The binder covers a largely helical surface of a CopG-family ribbon-helix-helix protein from Brevundimonas sp. SPF441, where nonpolar side chains lie among arginines and acidic residues. All structures and outcomes described here come from computation rather than measurement.

The target sequence, possibly one domain of the protein, is: MSDKTHANVAARLPQSVIAGLKAEREALGLRSVSAVVERRLQRCVANGFAAGISRQPLSGSRVDLAFKRHFVDALKEIAKDQQADLGSLIYSATADLRAPSRLEGVSTRSHLSADLSGARAA

The starting antibody Fv is: VH: EVQLQQSGPELVKPGASVKISCKASGYSFATHPMNWVKQSHGKSLEWIGDIIPILDTTSYNQKFKARATLTVDKSSSTAYMELRSLTSEDSAVYYCVKMISKGLQIILNFVWGTGTTVTVSS VL: DIVMTQSPASLAVSLGQRATISCRASKSLLSYGANWLHWYQQKPGQPPKLLIYLASNLASGVPVRFSGSGSGTDFTLNIHPVEEEDVATYYCQHTYDGLSTFGSGTKLEIK

Predicted complex (target, then binder):
């Protein structure tokens, strides 16, 4: 049965990006690729998107990510304000794949459900 | 035009608390981070923390985490910073700061609030 | 915590010459394809004004005589040529990993 507290969001990502996210998940000790992506999105909203917001590539592979529903709702509002779609926000938050060190992943940003997200990669 | 209007000066006794307001206008308040910065007279700047209203997340400088609380009222586009257990070292000007990209590219457009002078005097 | 070491604490430069201000971080600020280091100018009685963001990008409305360089742990702000209006205190700031620290500041004066 589906978890009603979570929603799926799709993005089209190059295979190199997907591979990098999987490596980052392991390096950070996170439960899922969705948790990696959520962490990156939160940093981008707080600090800005370093390369800006780019349109997700049509040639990218579809990846389904699961987030808490309230987080998806917030991302939709952020996307509207930035005149972008969710897939492009996700792509822009993940496109630079230099994997952070273990120490870089020790962010102290507080959030009700961020670190406990059960998000899954497609 | 983006404007950040802060509450007026505060004169308080040691051990008391202060709660400073920052009313924002001219942008989408809920989808942008709000930062707080302390500047002691003749001294360097200290970042206190930030809050992202729509994500309901905060980050704090560890120096202030035990004594500072950041909140927002989204309906009035107002951010608040409460600082507790005040000492003379807390006498300073406190700023709210909007740090965010402009459009689809990262261009950090920093708007500083009007500043709130806090004087802690026995 | 990332320690930001800014030097010199004060600097006197003749009009038309070059001012060079240094900022060193205790840990690399290079993350997600960018150096999360910014430079500010502050004149008395005013809030700080952004000059340079992400190490080398000139903020809107800032004269081209200001420039930033560096990567990783070592960063430099250059002002060339120095003009009278540049008398101010200059700060570096990192915004690495959702946290922030400012340097101690550099006062620039005209000889």

Binder residues carry H: or L: for the heavy or light chain and are numbered sequentially along each, while target residues have no prefix. Each step is compared with the baseline, the best design so far.

The first step combines H:I52N and L:L54P. H:Ile52, in CDR-H2, rests against Val45, Ala46 and Arg109, while L:Leu54, in CDR-L2, only grazes Ala50. The pair ranks far worse, and no reliable binding pose emerges. A polar amide may suit the nonpolar patch poorly, or proline may distort its loop; the two effects cannot be separated.

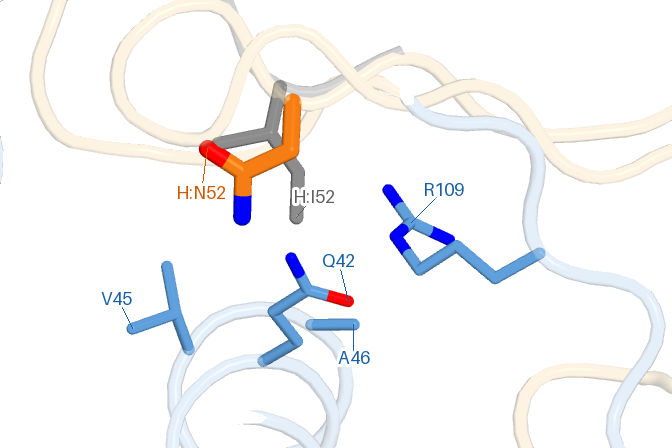
H:I52N is laid onto the earlier pose near Gln42, Val45, Ala46 and Arg109, with the old side chain gray, the new one orange and target residues blue. In every panel, a dashed line is a polar contact in that particular model; the text follows the consensus of the predictions, so the two can differ.

Step two, H:P33F, replaces a CDR-H1 proline that lies against Ala46. This is expected to hurt greatly. The complex cannot be modelled with confidence, perhaps because the loop depends on proline's compact, rigid ring.

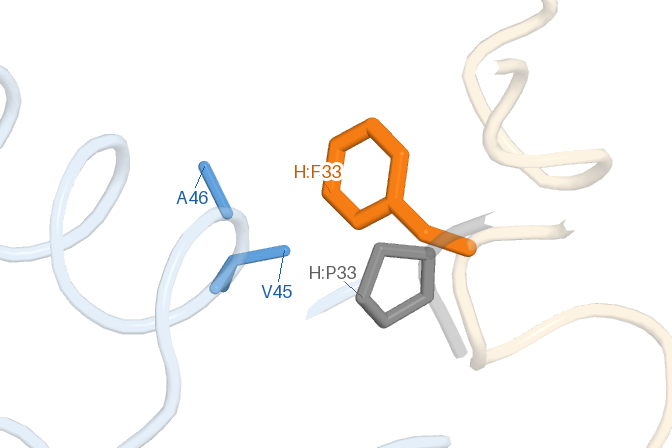
H:P33F is shown beside Val45 and Ala46.

In step three, H:P33L alters the same Ala46 contact, and L:T95V replaces a CDR-L3 threonine whose backbone hydrogen-bonds to Asn47. The variant ranks far worse, again without a dependable pose. Losing proline could be sufficient, although the valine may contribute.

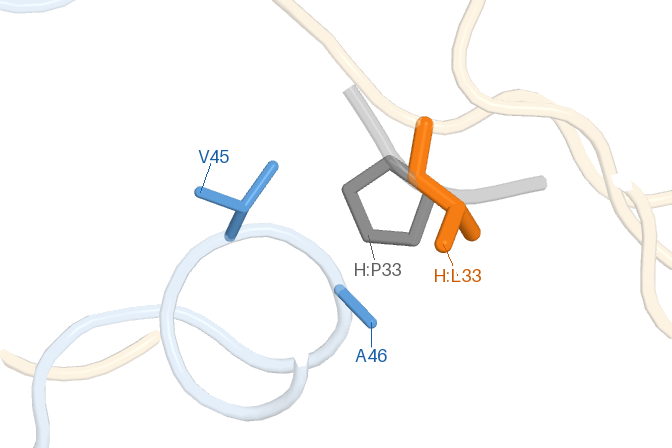
H:P33L appears with Val45 and Ala46.

Step four introduces L:L54M and L:G98F, where the leucine brushes Ala50 and the CDR-L3 glycine hardly reaches Asn47. Together they are expected to help, and both enter the baseline. L:Met54 settles against Ala50, and L:Phe98 meets Arg39, Gln42, Arg43 and Ala46, although H:Ser59 loses its hydrogen bond to Arg109. An aromatic ring can lie along arginine side chains and probably fills unused space, but neither substitution is tested alone.

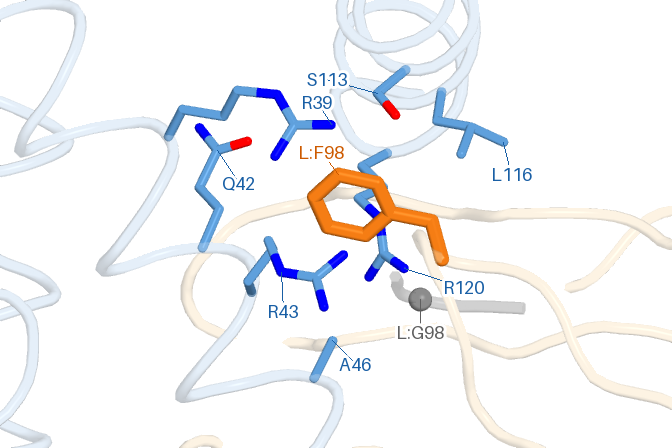
L:G98F is drawn among Arg39, Gln42, Arg43, Ala46, Ser113, Leu116 and Arg120.

Step five makes L:S31Q in CDR-L1, where the serine now has only marginal contact with Arg43 and Ser101. The design ranks better and becomes the baseline. Glutamine hydrogen-bonds to Arg43, and in a shifted pose so do the backbones of L:Thr95 and L:Asp97, while L:Gly33 loses its bond to Asp96. The longer side chain plausibly brings an acceptor within reach of the arginine.

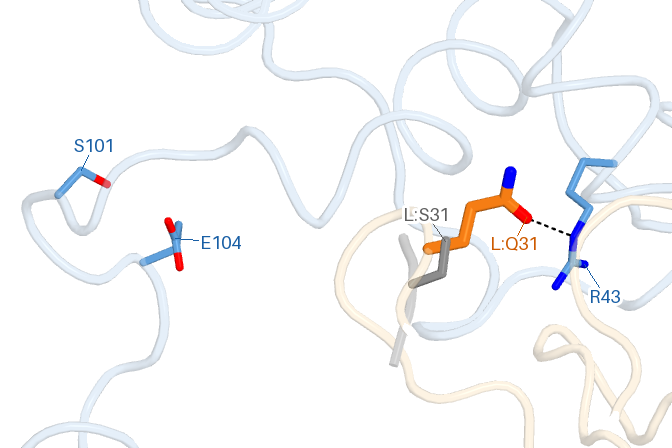
L:S31Q is shown with Arg43, Ser101 and Glu104.

H:T58I, in step six, changes a CDR-H2 threonine that has no persistent target contact in the baseline. The ranking is essentially unchanged, and threonine stays. Isoleucine finds no steady partner either, which probably explains the indifference.

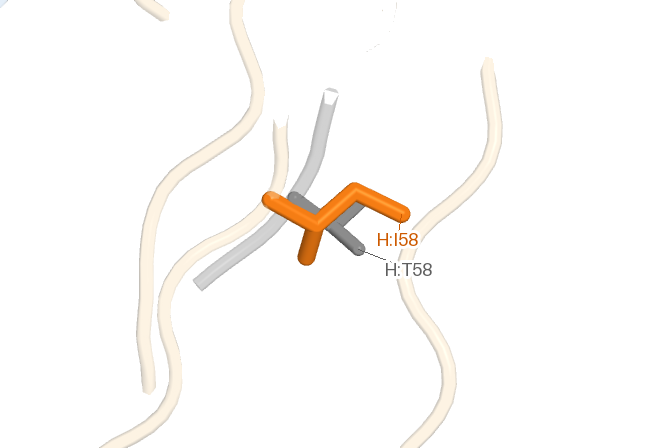
H:T58I has no target residue near enough to draw.

Step seven tests H:L104K at a CDR-H3 leucine that lightly touches Ile53. The substitution is expected to hurt. Lysine places its positive charge near Arg55, and the salt bridge from L:Asp97 to Arg39 disappears. Repulsion likely outweighs the contacts gained elsewhere in CDR-H3.

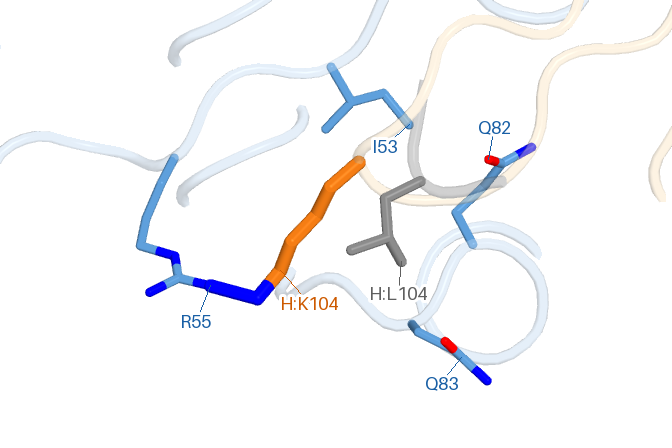
H:L104K is drawn near Ile53, Arg55, Gln82 and Gln83.

Step eight pairs H:I52L with L:Y32T. The isoleucine contacts Val45 and Ala46, and the CDR-L1 tyrosine lies against Arg40 and Arg43. This combination ranks worse. Leucine keeps only Val45, threonine touches Asp96 instead of the arginines, and L:Gln31 and L:Thr95 lose their hydrogen bonds to Arg43. Either the altered branching or the missing ring could be responsible.

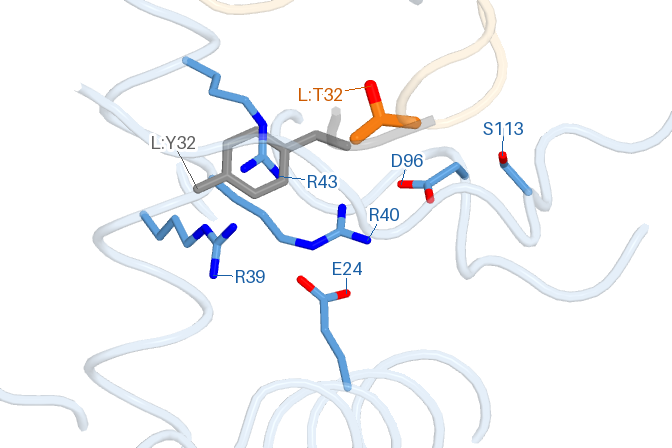
L:Y32T appears with Glu24, Arg39, Arg40, Arg43, Asp96 and Ser113.

In step nine, H:I54F replaces a CDR-H2 isoleucine seated against Ala74, Glu77 and Ile78. A worse ranking follows. The pose shifts, and phenylalanine retains Ala74 and Glu77 but loses Ile78, suggesting that a broad ring fits this helical surface less well than a branched aliphatic group.

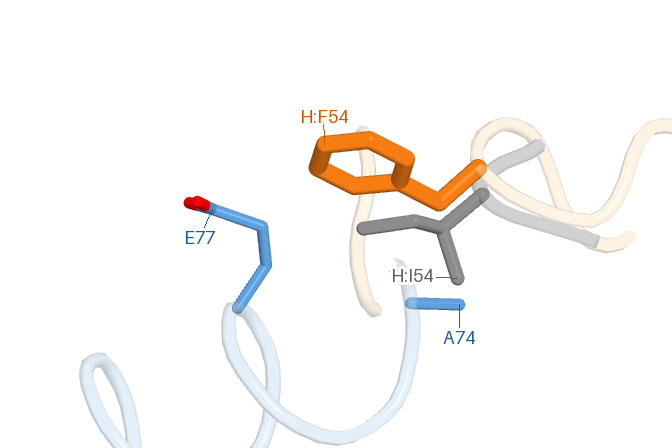
H:I54F is shown by Ala74 and Glu77, with the old binder laid onto the new pose.

Step ten, L:G33Y, concerns a CDR-L1 glycine that just skims Asp96. The change is expected to hurt. Both the new tyrosine and L:Tyr32 now contact Asp96, but the backbones of L:Thr95 and L:Asp97 no longer bond to Arg43. The added bulk may draw the light chain away from more useful interactions.

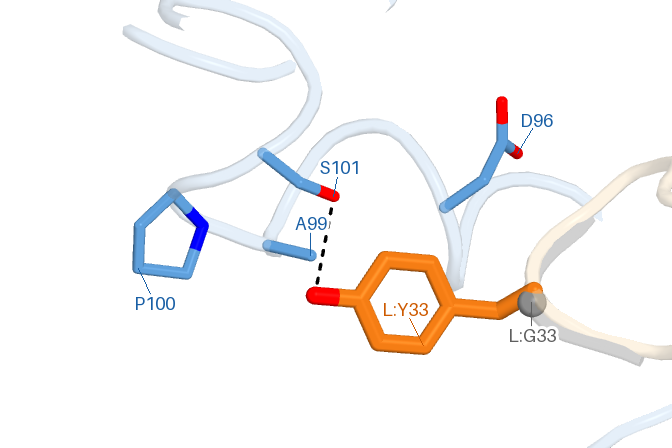
L:G33Y is shown near Asp96, Ala99, Pro100 and Ser101, with the old binder laid onto the new pose.

Step eleven applies H:I54V and H:L55F to neighbours in CDR-H2. The isoleucine touches Ala74, Glu77 and Ile78, and the leucine touches Val45 and Phe71. The result ranks better, so both are carried forward. Valine preserves its predecessor's contacts, while phenylalanine adds Gln42, Ala74, Leu75 and Ile78 to those of leucine. The pose shifts, and H:Thr31 regains a hydrogen bond to Asp81. The ring seems to fill a mostly nonpolar site between two helices, possibly with room provided by valine, though their separate contributions are unknown.

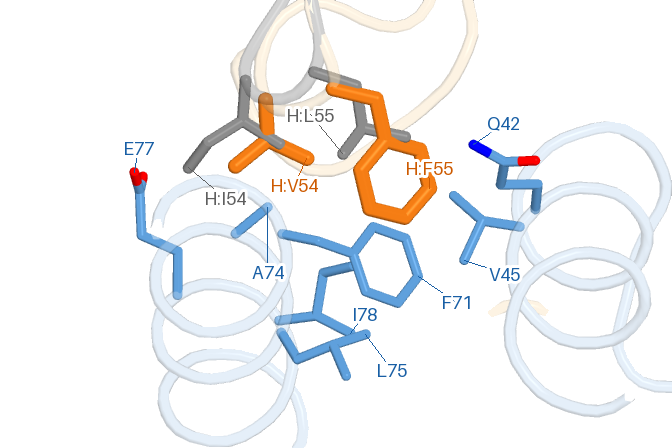
H:L55F and H:I54V are drawn with Gln42, Val45, Phe71, Ala74, Leu75, Glu77 and Ile78.

Step twelve makes H:P33E, at the proline beside Ala46. It ranks far worse. Glutamate still reaches Ala46, but the binder adopts a different pose. Placing a charge against a methyl group may compound the loss of the ring.

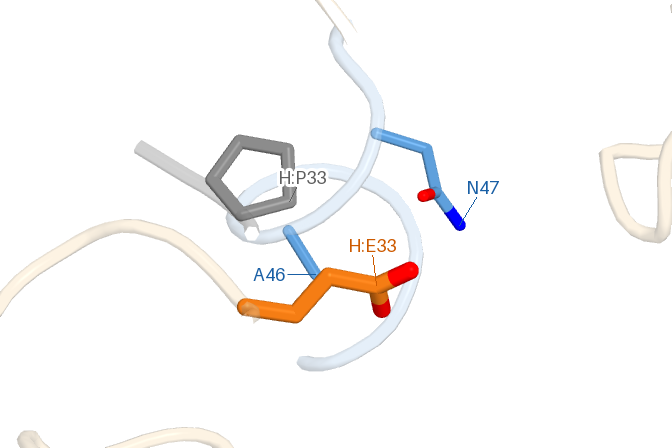
H:P33E is shown with Ala46 and Asn47, the old binder laid onto the new pose.

Step thirteen combines L:D97S and L:F98Y in CDR-L3. The aspartate forms a salt bridge with Arg39 and backbone hydrogen bonds with Arg43 and Asn47, and the phenylalanine contacts Arg39, Gln42 and Arg43. The pair is expected to hurt. In a shifted pose, serine merely brushes Asp115, tyrosine meets Arg43 and Arg120, and L:Gln31 loses its bond to Arg43. Removing the negative charge is a plausible cause, but the added hydroxyl on the ring may also matter.

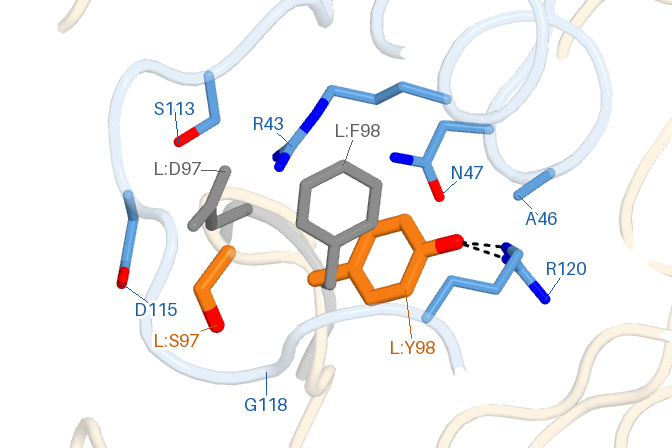
L:F98Y and L:D97S appear among Arg43, Ala46, Asn47, Ser113, Asp115, Gly118 and Arg120, with the old binder laid onto the new pose.

H:P33M, in step fourteen, again replaces the proline that touches Ala46. The variant ranks worse. Methionine keeps that contact, so the contacts offer no explanation; proline's effect on loop shape may be what is missing.

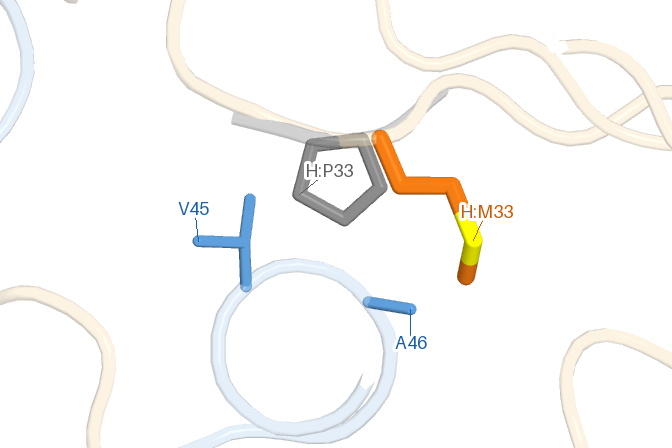
H:P33M is drawn beside Val45 and Ala46.

The best design is therefore that of step eleven, carrying H:I54V, H:L55F, L:S31Q, L:L54M and L:G98F. It ranks far better than the start, and its interface is predicted with confidence.

Its sequence is: VH: EVQLQQSGPELVKPGASVKISCKASGYSFATHPMNWVKQSHGKSLEWIGDIIPVFDTTSYNQKFKARATLTVDKSSSTAYMELRSLTSEDSAVYYCVKMISKGLQIILNFVWGTGTTVTVSS VL: DIVMTQSPASLAVSLGQRATISCRASKSLLQYGANWLHWYQQKPGQPPKLLIYMASNLASGVPVRFSGSGSGTDFTLNIHPVEEEDVATYYCQHTYDFLSTFGSGTKLEIK

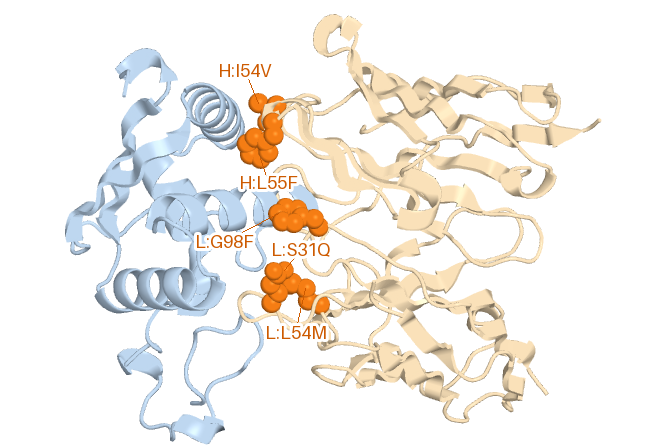
The whole final complex shows the target in pale blue, the binder in pale orange and side chains that differ from the start as orange spheres.

For this target, the predictions favor a nonpolar heavy-chain surface: H:Pro33 and H:Ile52 against Ala46, a small branched residue at H:54 beside Ile78, and an aromatic ring at H:55 reaching Val45, Phe71 and Leu75. Around Arg39, Arg40 and Arg43 they favor a light chain that offers a hydrogen-bond acceptor at L:31, a negative charge at L:97 and rings at L:32 and L:98, with methionine at L:54 covering Ala50. The preferences at H:52, H:55, L:32, L:54, L:97 and L:98 rest on paired substitutions and are less certain. The predictions argue against replacing H:Pro33, putting a bulky ring at H:54 or L:33, placing positive charge at H:104 near Arg55, and disturbing the hydrogen bonds around Arg43.